The target is a bacterial DUF6883 domain-containing protein, possibly just one domain of it. The site in question combines two surfaces, one helical and one made of strands, with neighboring loops, and mixes aromatic, aliphatic and charged side chains.

Target sequence: MRIRPDATISRDKLVKYLLVSRPWDDKSVFLSRAGYTLANPDDLEHAIRELAASVGASEDARNEYGVFWRVEGELVGPLARLAVELIWMRRQINERFPFVALKPRRVPKKPAKPGDSHVA

The starting design is a 76-residue minibinder: GKELKLPVPKEVYEILEKRRKEYNGALKFEEENGIYFIILDPNDPGLDAYAILAIVEFLKKHGLYDEAKEVLKILQ

The predicted pose of the binder on its target:
């Protein structure tokens, strides 16, 4: 399944969580390696949407409130590529599809390139 | 929504406090008059669906079913 283009990404998730130094679950150092900071939150949002559009999502979990979908690949940033998992949840009640989480992904010796995840 | 402030047993409070990292640091902790509270802010972007469900499962494992139902309401 592909994540819908109209799936929501909270602005607060970008500018108050992912791109901000936190004592717990800090992603800002990881994201800064690719050039993502509070100065360019739209670049991060665009990269998340581009990755979600380019690869299929797999079901991660399911409960009575919805389904979690996982997209694995690379964010292509201004300075570097980052291996990530993107998590979205399709809610049952209102069929909203919010972005939930960005996780660093453990990579083998050679990370996958964006175009290389496509199986032909 | 409004902050959710839940009284929990001291043992549960202490375990969750030691495991803050497992819940994205999304839990706050207060003691008032010998009562131990966990606090969840529905507007905290660190309190995502994964964190919410992990907290719910932990509470259910410790027999705190009413508290787990209150936390689940944040997803709704």
């Amino acid at each position: 399944m592909r994540i819908r283009p109209d799936a929501t990404i909270s602005r607060d998730k970008l500018v108050k969580y992912l791109l901000v130094s936190r004592p717990w679950d800090d992603k800002s150092v990881f994201l800064s390696r690719a050039g993502y900071t509070l100065a360019n939150p739209d670049d991060l949002e665009h990269a998340i949407r581009e990755l979600a559009a380019s690869v299929g999502a797999s079901e991660d979990a399911r409960n009575e409130y919805g389904v979690f979908w996982r997209v694995e690949g690379e964010l292509v940033g201004p300075l570097a590529r980052l291996a990530v998992e993107l998590i979205w949840m399709r809610r049952q009640i209102n069929e909203r599809f919010p972005f939930v989480a960005l996780k660093p992904r453990r990579v083998p010796k050679k990370p996958a390139k964006p175009g290389d995840s496509h199986v032909a | 929504g409004k902050e959710l402030k839940l009284p929990v047993p001291k043992e549960v409070y202490e375990i969750l406090e030691k495991r803050r990292k497992e819940y994205n640091g999304a839990l706050k902790f207060e003691e008032e008059n010998g009562i131990y509270f966990i606090i969840l802010d529905p507007n905290d972007p660190g309190l995502d669906a994964y964190a919410i469900l992990a907290i719910v499962e932990f509470l259910k494992k410790h027999g705190l079913y009413d508290e787990a139902k209150e936390v689940l309401k944040i997803l709704q």

None of these binders has been made or tested, so every structure and binding effect is a prediction. Each mutant is compared with the working design, the best sequence up to that point.

## A neutral loop residue

What does the loop mutation D48→N do? The modelled interaction gets weaker. The swap removes a negative charge while keeping the shape, but neither sequence docks reliably, so contacts cannot explain the result.

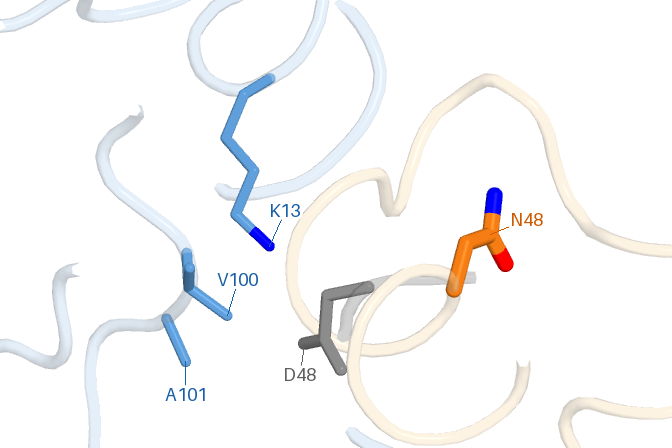
D48→N near target K13, V100 and A101, with the old side chain gray, the new one orange and target residues blue. Only one of the repeated predictions is pictured each time, with dashes for its possible hydrogen bonds; the description keeps to bonds found in a majority of the models.

## Trimming the third helix

And L75→A, which shortens a hydrophobic side chain? It is predicted to weaken binding. Again there is no dependable complex to interpret, and the starting sequence stays.

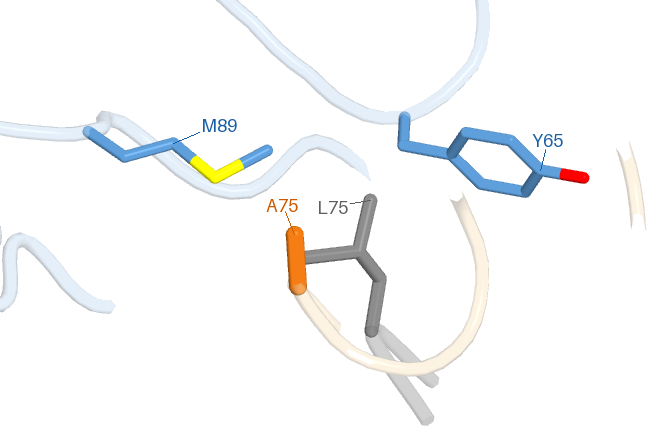
L75→A beside target Y65 and M89.

## Leucine and alanine

How does E17→L + G46→A fare? Predicted binding is stronger, and this becomes the working design. The binder now has a defined placement, with its loop residue A46 against target Y17, while L17 in the first helix makes no lasting contact. Alanine may help by adding a methyl group and stiffening the loop, though either mutation could be responsible.

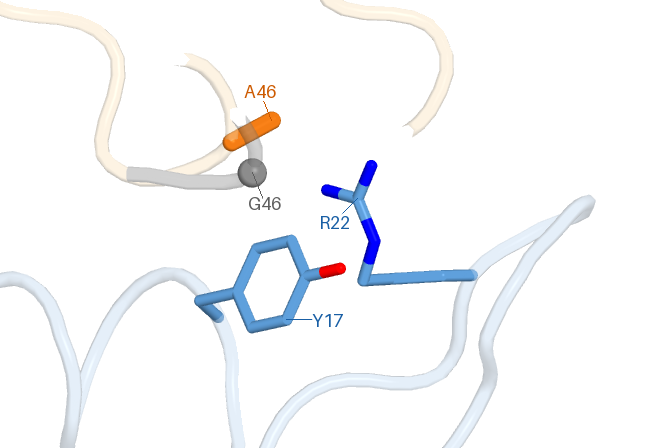
G46→A near target Y17 and R22.

## Larger side chains around the second helix

What about A46→Y + A49→M + Y50→W? The modelled interaction gets much weaker. In the working design, A46 touches target Y17, A49 sits against target F68 and V100, and Y50 hydrogen-bonds to target D60 while resting on F68, I87 and V100. The mutant no longer docks convincingly, perhaps because this snug patch cannot take the added bulk.

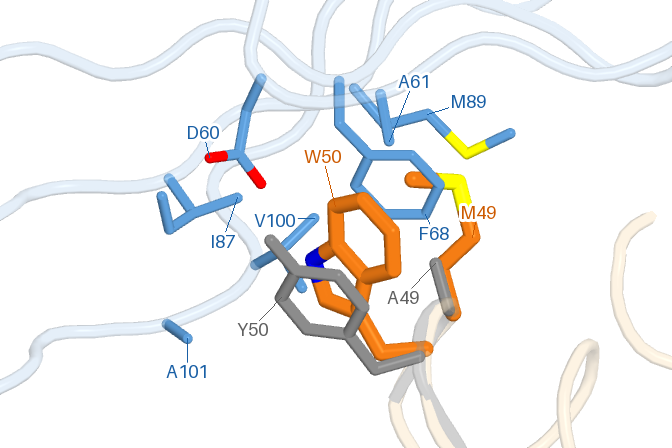
Y50→W and A49→M, overlaid on the earlier pose, near target D60, F68, I87 and V100.

## An amide at position 53

What happens with L53→N in the second helix? Predicted binding is much stronger, and the mutation is kept. Leucine lies against target Y65 and F68; asparagine keeps the F68 contact and hydrogen-bonds to target N63, suggesting that this spot rewards a polar partner.

The wider interface adjusts too. Binder D44 gains a salt bridge to target R22, and binder N24 meets target D25. Binder Y50 trades packing against target V100 for D60, while binder P45 and L75 leave target K16 and M89, respectively.

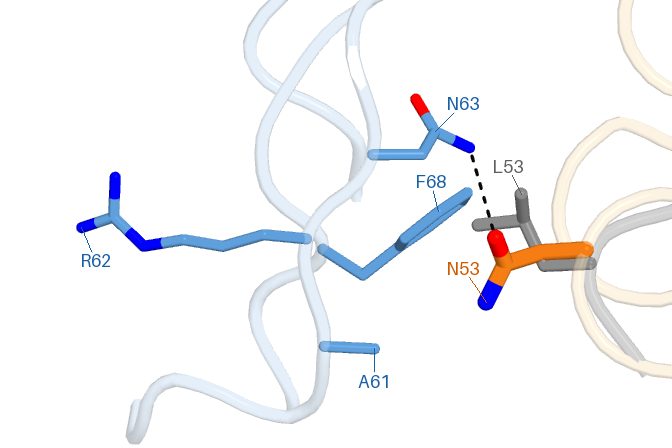
L53→N near target N63 and F68, with the old binder overlaid on the new pose.

## Proline and lysine

How does the same helix respond to A49→P + Y50→K? The pair is predicted to weaken binding greatly, leaving no reliable placement. Proline may distort the backbone beside target F68 and V100. Lysine could in principle pair with target D60, but it lacks the ring that tyrosine lays against target F68 and I87.

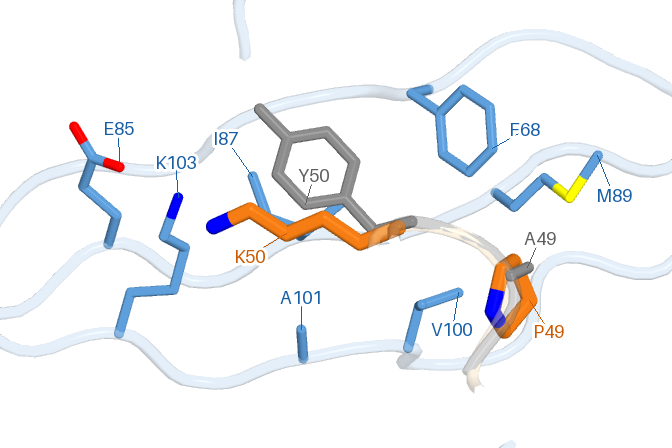
Y50→K and A49→P, overlaid on the earlier pose, near target F68, I87, V100 and K103.

## Moving rings and charges

What comes of D48→Y + Y50→R + L72→F? Predicted binding is far weaker. The binder sits differently, and none of the new residues holds on to the target. D48's contact with target V100 is gone, as are Y50's hydrogen bond and packing, and L72's contacts with target N63, E64 and Y65.

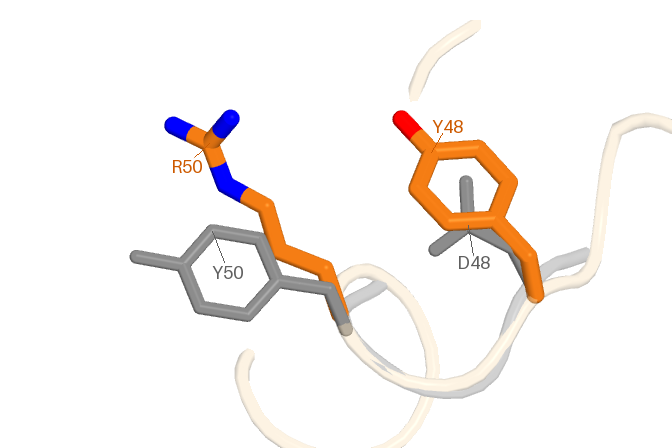
Y50→R and D48→Y, with the old binder overlaid on the new pose.

## Positive charge on the third helix

Does L72→K + K73→R + L75→K change things? Yes, the modelled interaction gets much weaker. K72 forms a salt bridge with target E64 and still touches Y65, but R73 loses a glancing contact with that ring. K75 gives up both leucine's packing against target Y65 and a backbone hydrogen bond to target R91. The new charge pair apparently cannot replace a hydrophobic face.

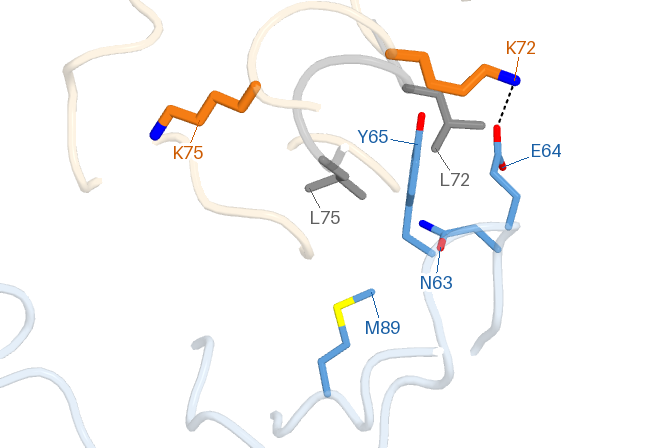
L72→K and L75→K near target N63, E64, Y65 and M89.

## Replacing two alanines

What does A46→R + A49→I do? It is predicted to weaken binding sharply, and the docking becomes uncertain. The alanines fit closely against target Y17, F68 and V100, so a long arginine or a branched isoleucine may crowd the interface.

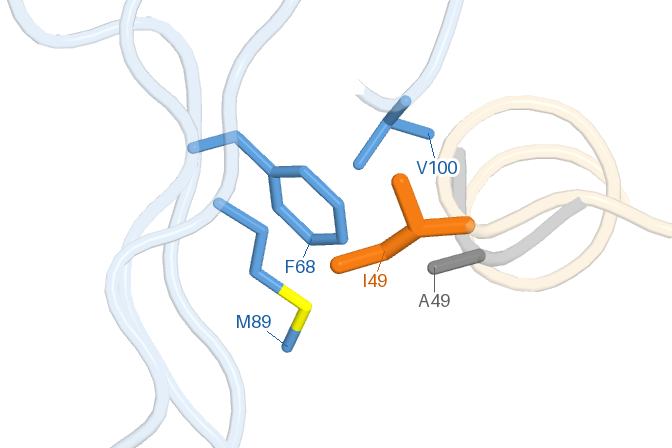
A49→I, overlaid on the earlier pose, near target F68, M89 and V100.

## A charge reversal and a ring

How about D44→K + K73→F? Predicted binding is much weaker, with no trustworthy complex. Loop residue D44 pairs with target R22, so lysine there probably turns attraction into repulsion. K73 only grazes target Y65, though its replacement may also contribute.

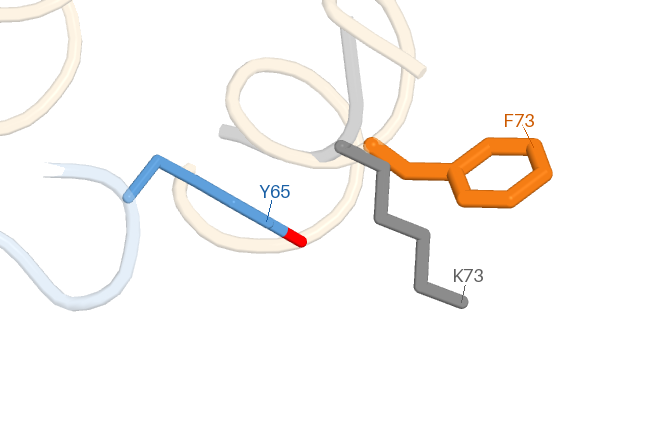
K73→F, overlaid on the earlier pose, beside target Y65.

## Two isoleucines

What follows from R20→I + L72→I? Predicted binding is essentially unchanged, and the working design stays. In the first helix, I20 rests on target W24 as arginine does. I72 keeps target E64 and Y65 but loses N63. Both spots seem to tolerate a different source of nonpolar surface.

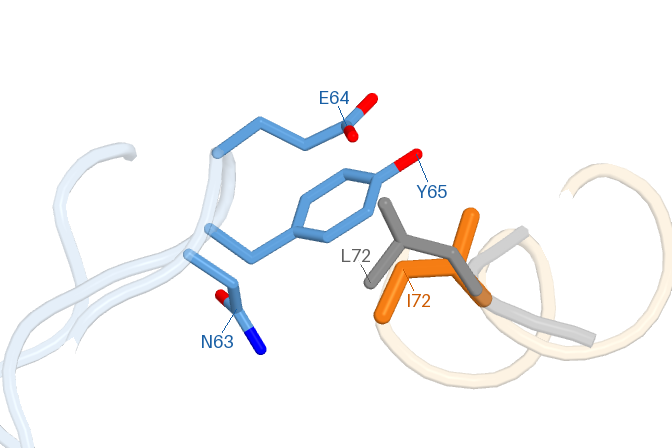
L72→I beside target N63, E64 and Y65.

## One hydroxyl off, another on

Where does Y23→F + V56→S lead? The modelled interaction gets stronger, and both mutations are carried forward. These positions, in the first and second helices, have no persistent target contact before or after, so the contacts do not explain the gain.

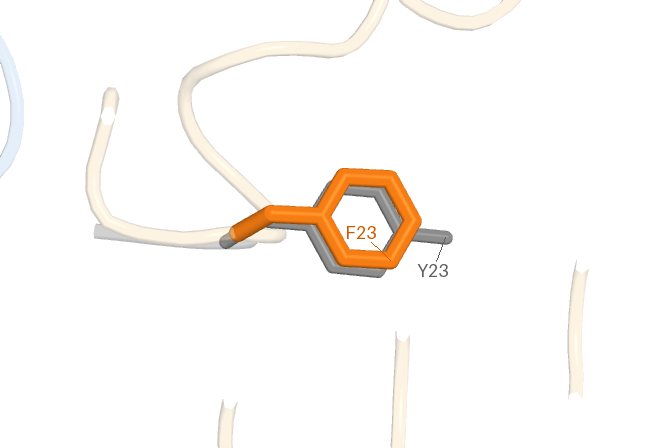
A close view of Y23→F.

## Arginine and lysine

What is the effect of K21→R + L72→K? Predicted binding is far weaker. In the first helix, K21 only brushes target W24, whereas R21 lies against it and hydrogen-bonds to its backbone. K72 touches target N63 and Y65, just as leucine does. The contacts show no obvious loss, though holding a charge against Y65 may cost it favorable interactions with water.

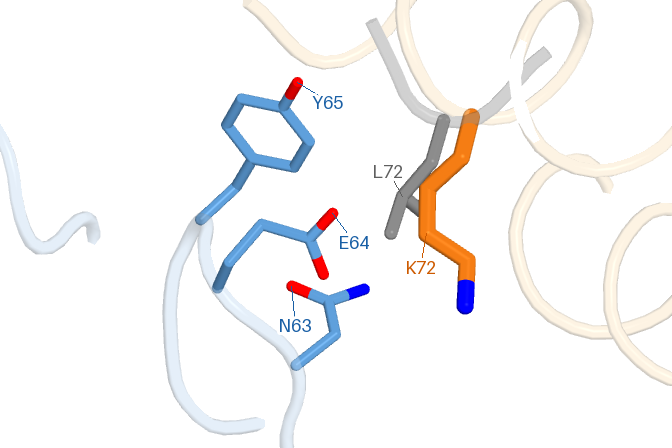
L72→K beside target N63, E64 and Y65.

## Two aromatics and an isoleucine

How does R20→Y + N53→I + Q76→W fare? The modelled interaction gets much weaker. Y20 keeps target W24, and the terminal W76 reaches target I93 as well as Y65. I53 retains target F68 but cannot make the hydrogen bond to N63, and binder D44 loses its salt bridge to target R22. This looks like a reversal of the L53→N gain, though the three effects cannot be separated.

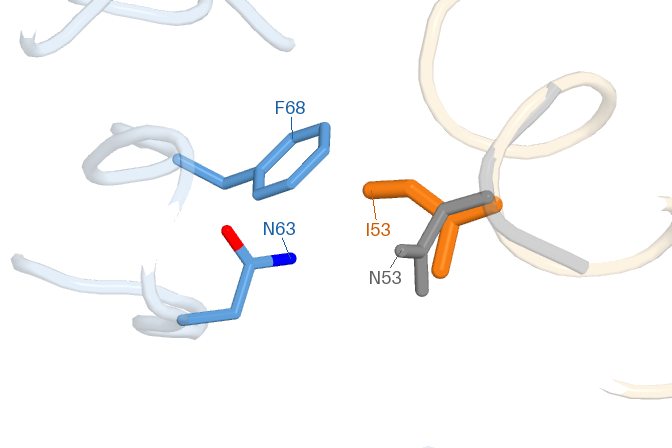
N53→I near target N63 and F68, with the old binder overlaid on the new pose.

## Strand, loop and tail

What does F37→Y + P45→Y + Q76→A bring? It is predicted to strengthen binding, and all three join the working design. Where loop residue P45 touches only target Y17, Y45 also spreads over K16 and D12 and hydrogen-bonds to the latter. Y37, in the third strand, has no lasting target contact, and A76 still meets target Y65. Y45 is the likeliest contributor, although it is not tried alone.

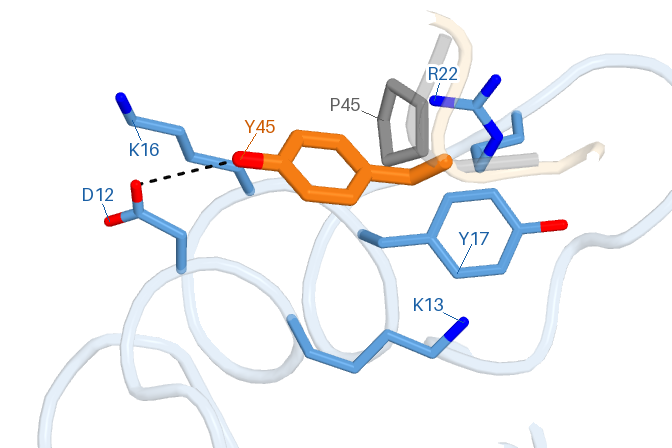
P45→Y near target D12, K16 and Y17.

## Lengthening two asparagines

And N24→K + N53→Q? Predicted binding is weaker. Q53 preserves the hydrogen bond to target N63 and the contact with F68. Loop residue K24 adds a salt bridge to target D25 but comes close to the positive target K13. That repulsion, or glutamine's extra flexibility, may outweigh the new pairing.

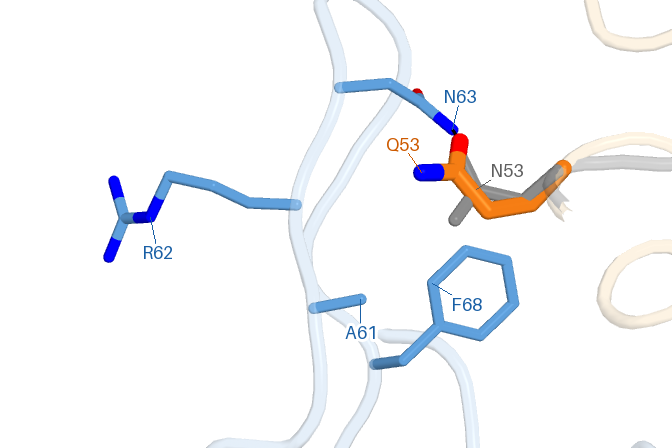
N53→Q near target N63 and F68.

## Two arginines

What happens with K21→R + L75→R? The modelled interaction gets weaker, so neither is kept. R21 exchanges contact with target W24 for a salt bridge to D25. R75 loses target Y65, and the backbone hydrogen bond to target R91 passes to binder A76. Giving up packing against two aromatic rings seems to cost more than the salt bridge returns.

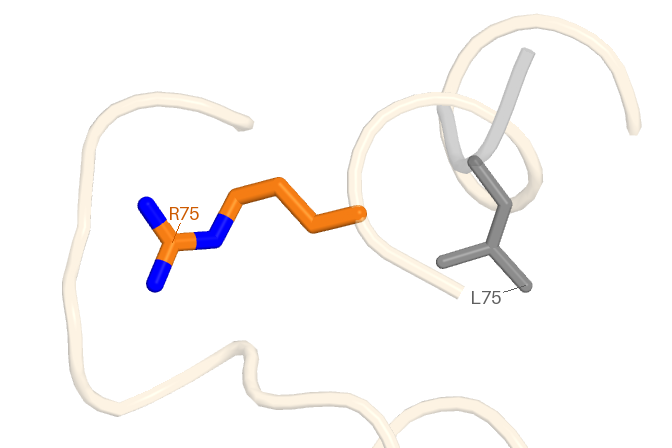
L75→R, with the old binder overlaid on the new pose.

## What this target wants

The best design carries E17→L + Y23→F + F37→Y + P45→Y + G46→A + L53→N + V56→S + Q76→A. Its predicted binding is much stronger than the start's, and its interface is modelled with confidence.

Final sequence: GKELKLPVPKEVYEILLKRRKEFNGALKFEEENGIYYIILDPNDYALDAYAINAISEFLKKHGLYDEAKEVLKILA

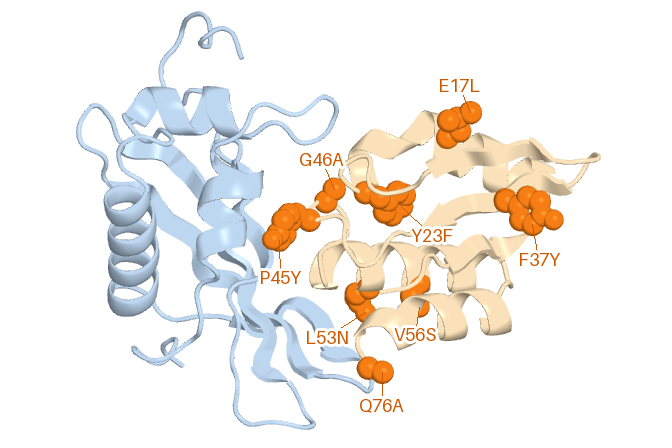
The final complex, with the target pale blue, the binder pale orange and the mutated side chains as orange spheres.

At the center, the predictions favor a second helix that fits closely around target F68. That means a small A49, an aromatic Y50 whose hydroxyl can reach target D60, and a short amide at 53 to hydrogen-bond with target N63. N53 is the only gain traced to a single mutation.

In the preceding loop, they favor acidic D44 and D48 opposite target R22 and K13, a tyrosine at 45 across target D12, K16 and Y17, and alanine at 46. On the flanks, binder R20 and K21 cover target W24, while aliphatic residues cover target Y65: leucine or isoleucine at 72, and leucine at 75.

The predictions disfavor bulk at 46 and 49, replacing Y50, hydrophobic residues at 53, and positive charge at 44, 72 or 75, although most of that evidence comes from combined mutations. An added salt bridge is no guarantee of stronger predicted binding, especially when it displaces packing or brings like charges together.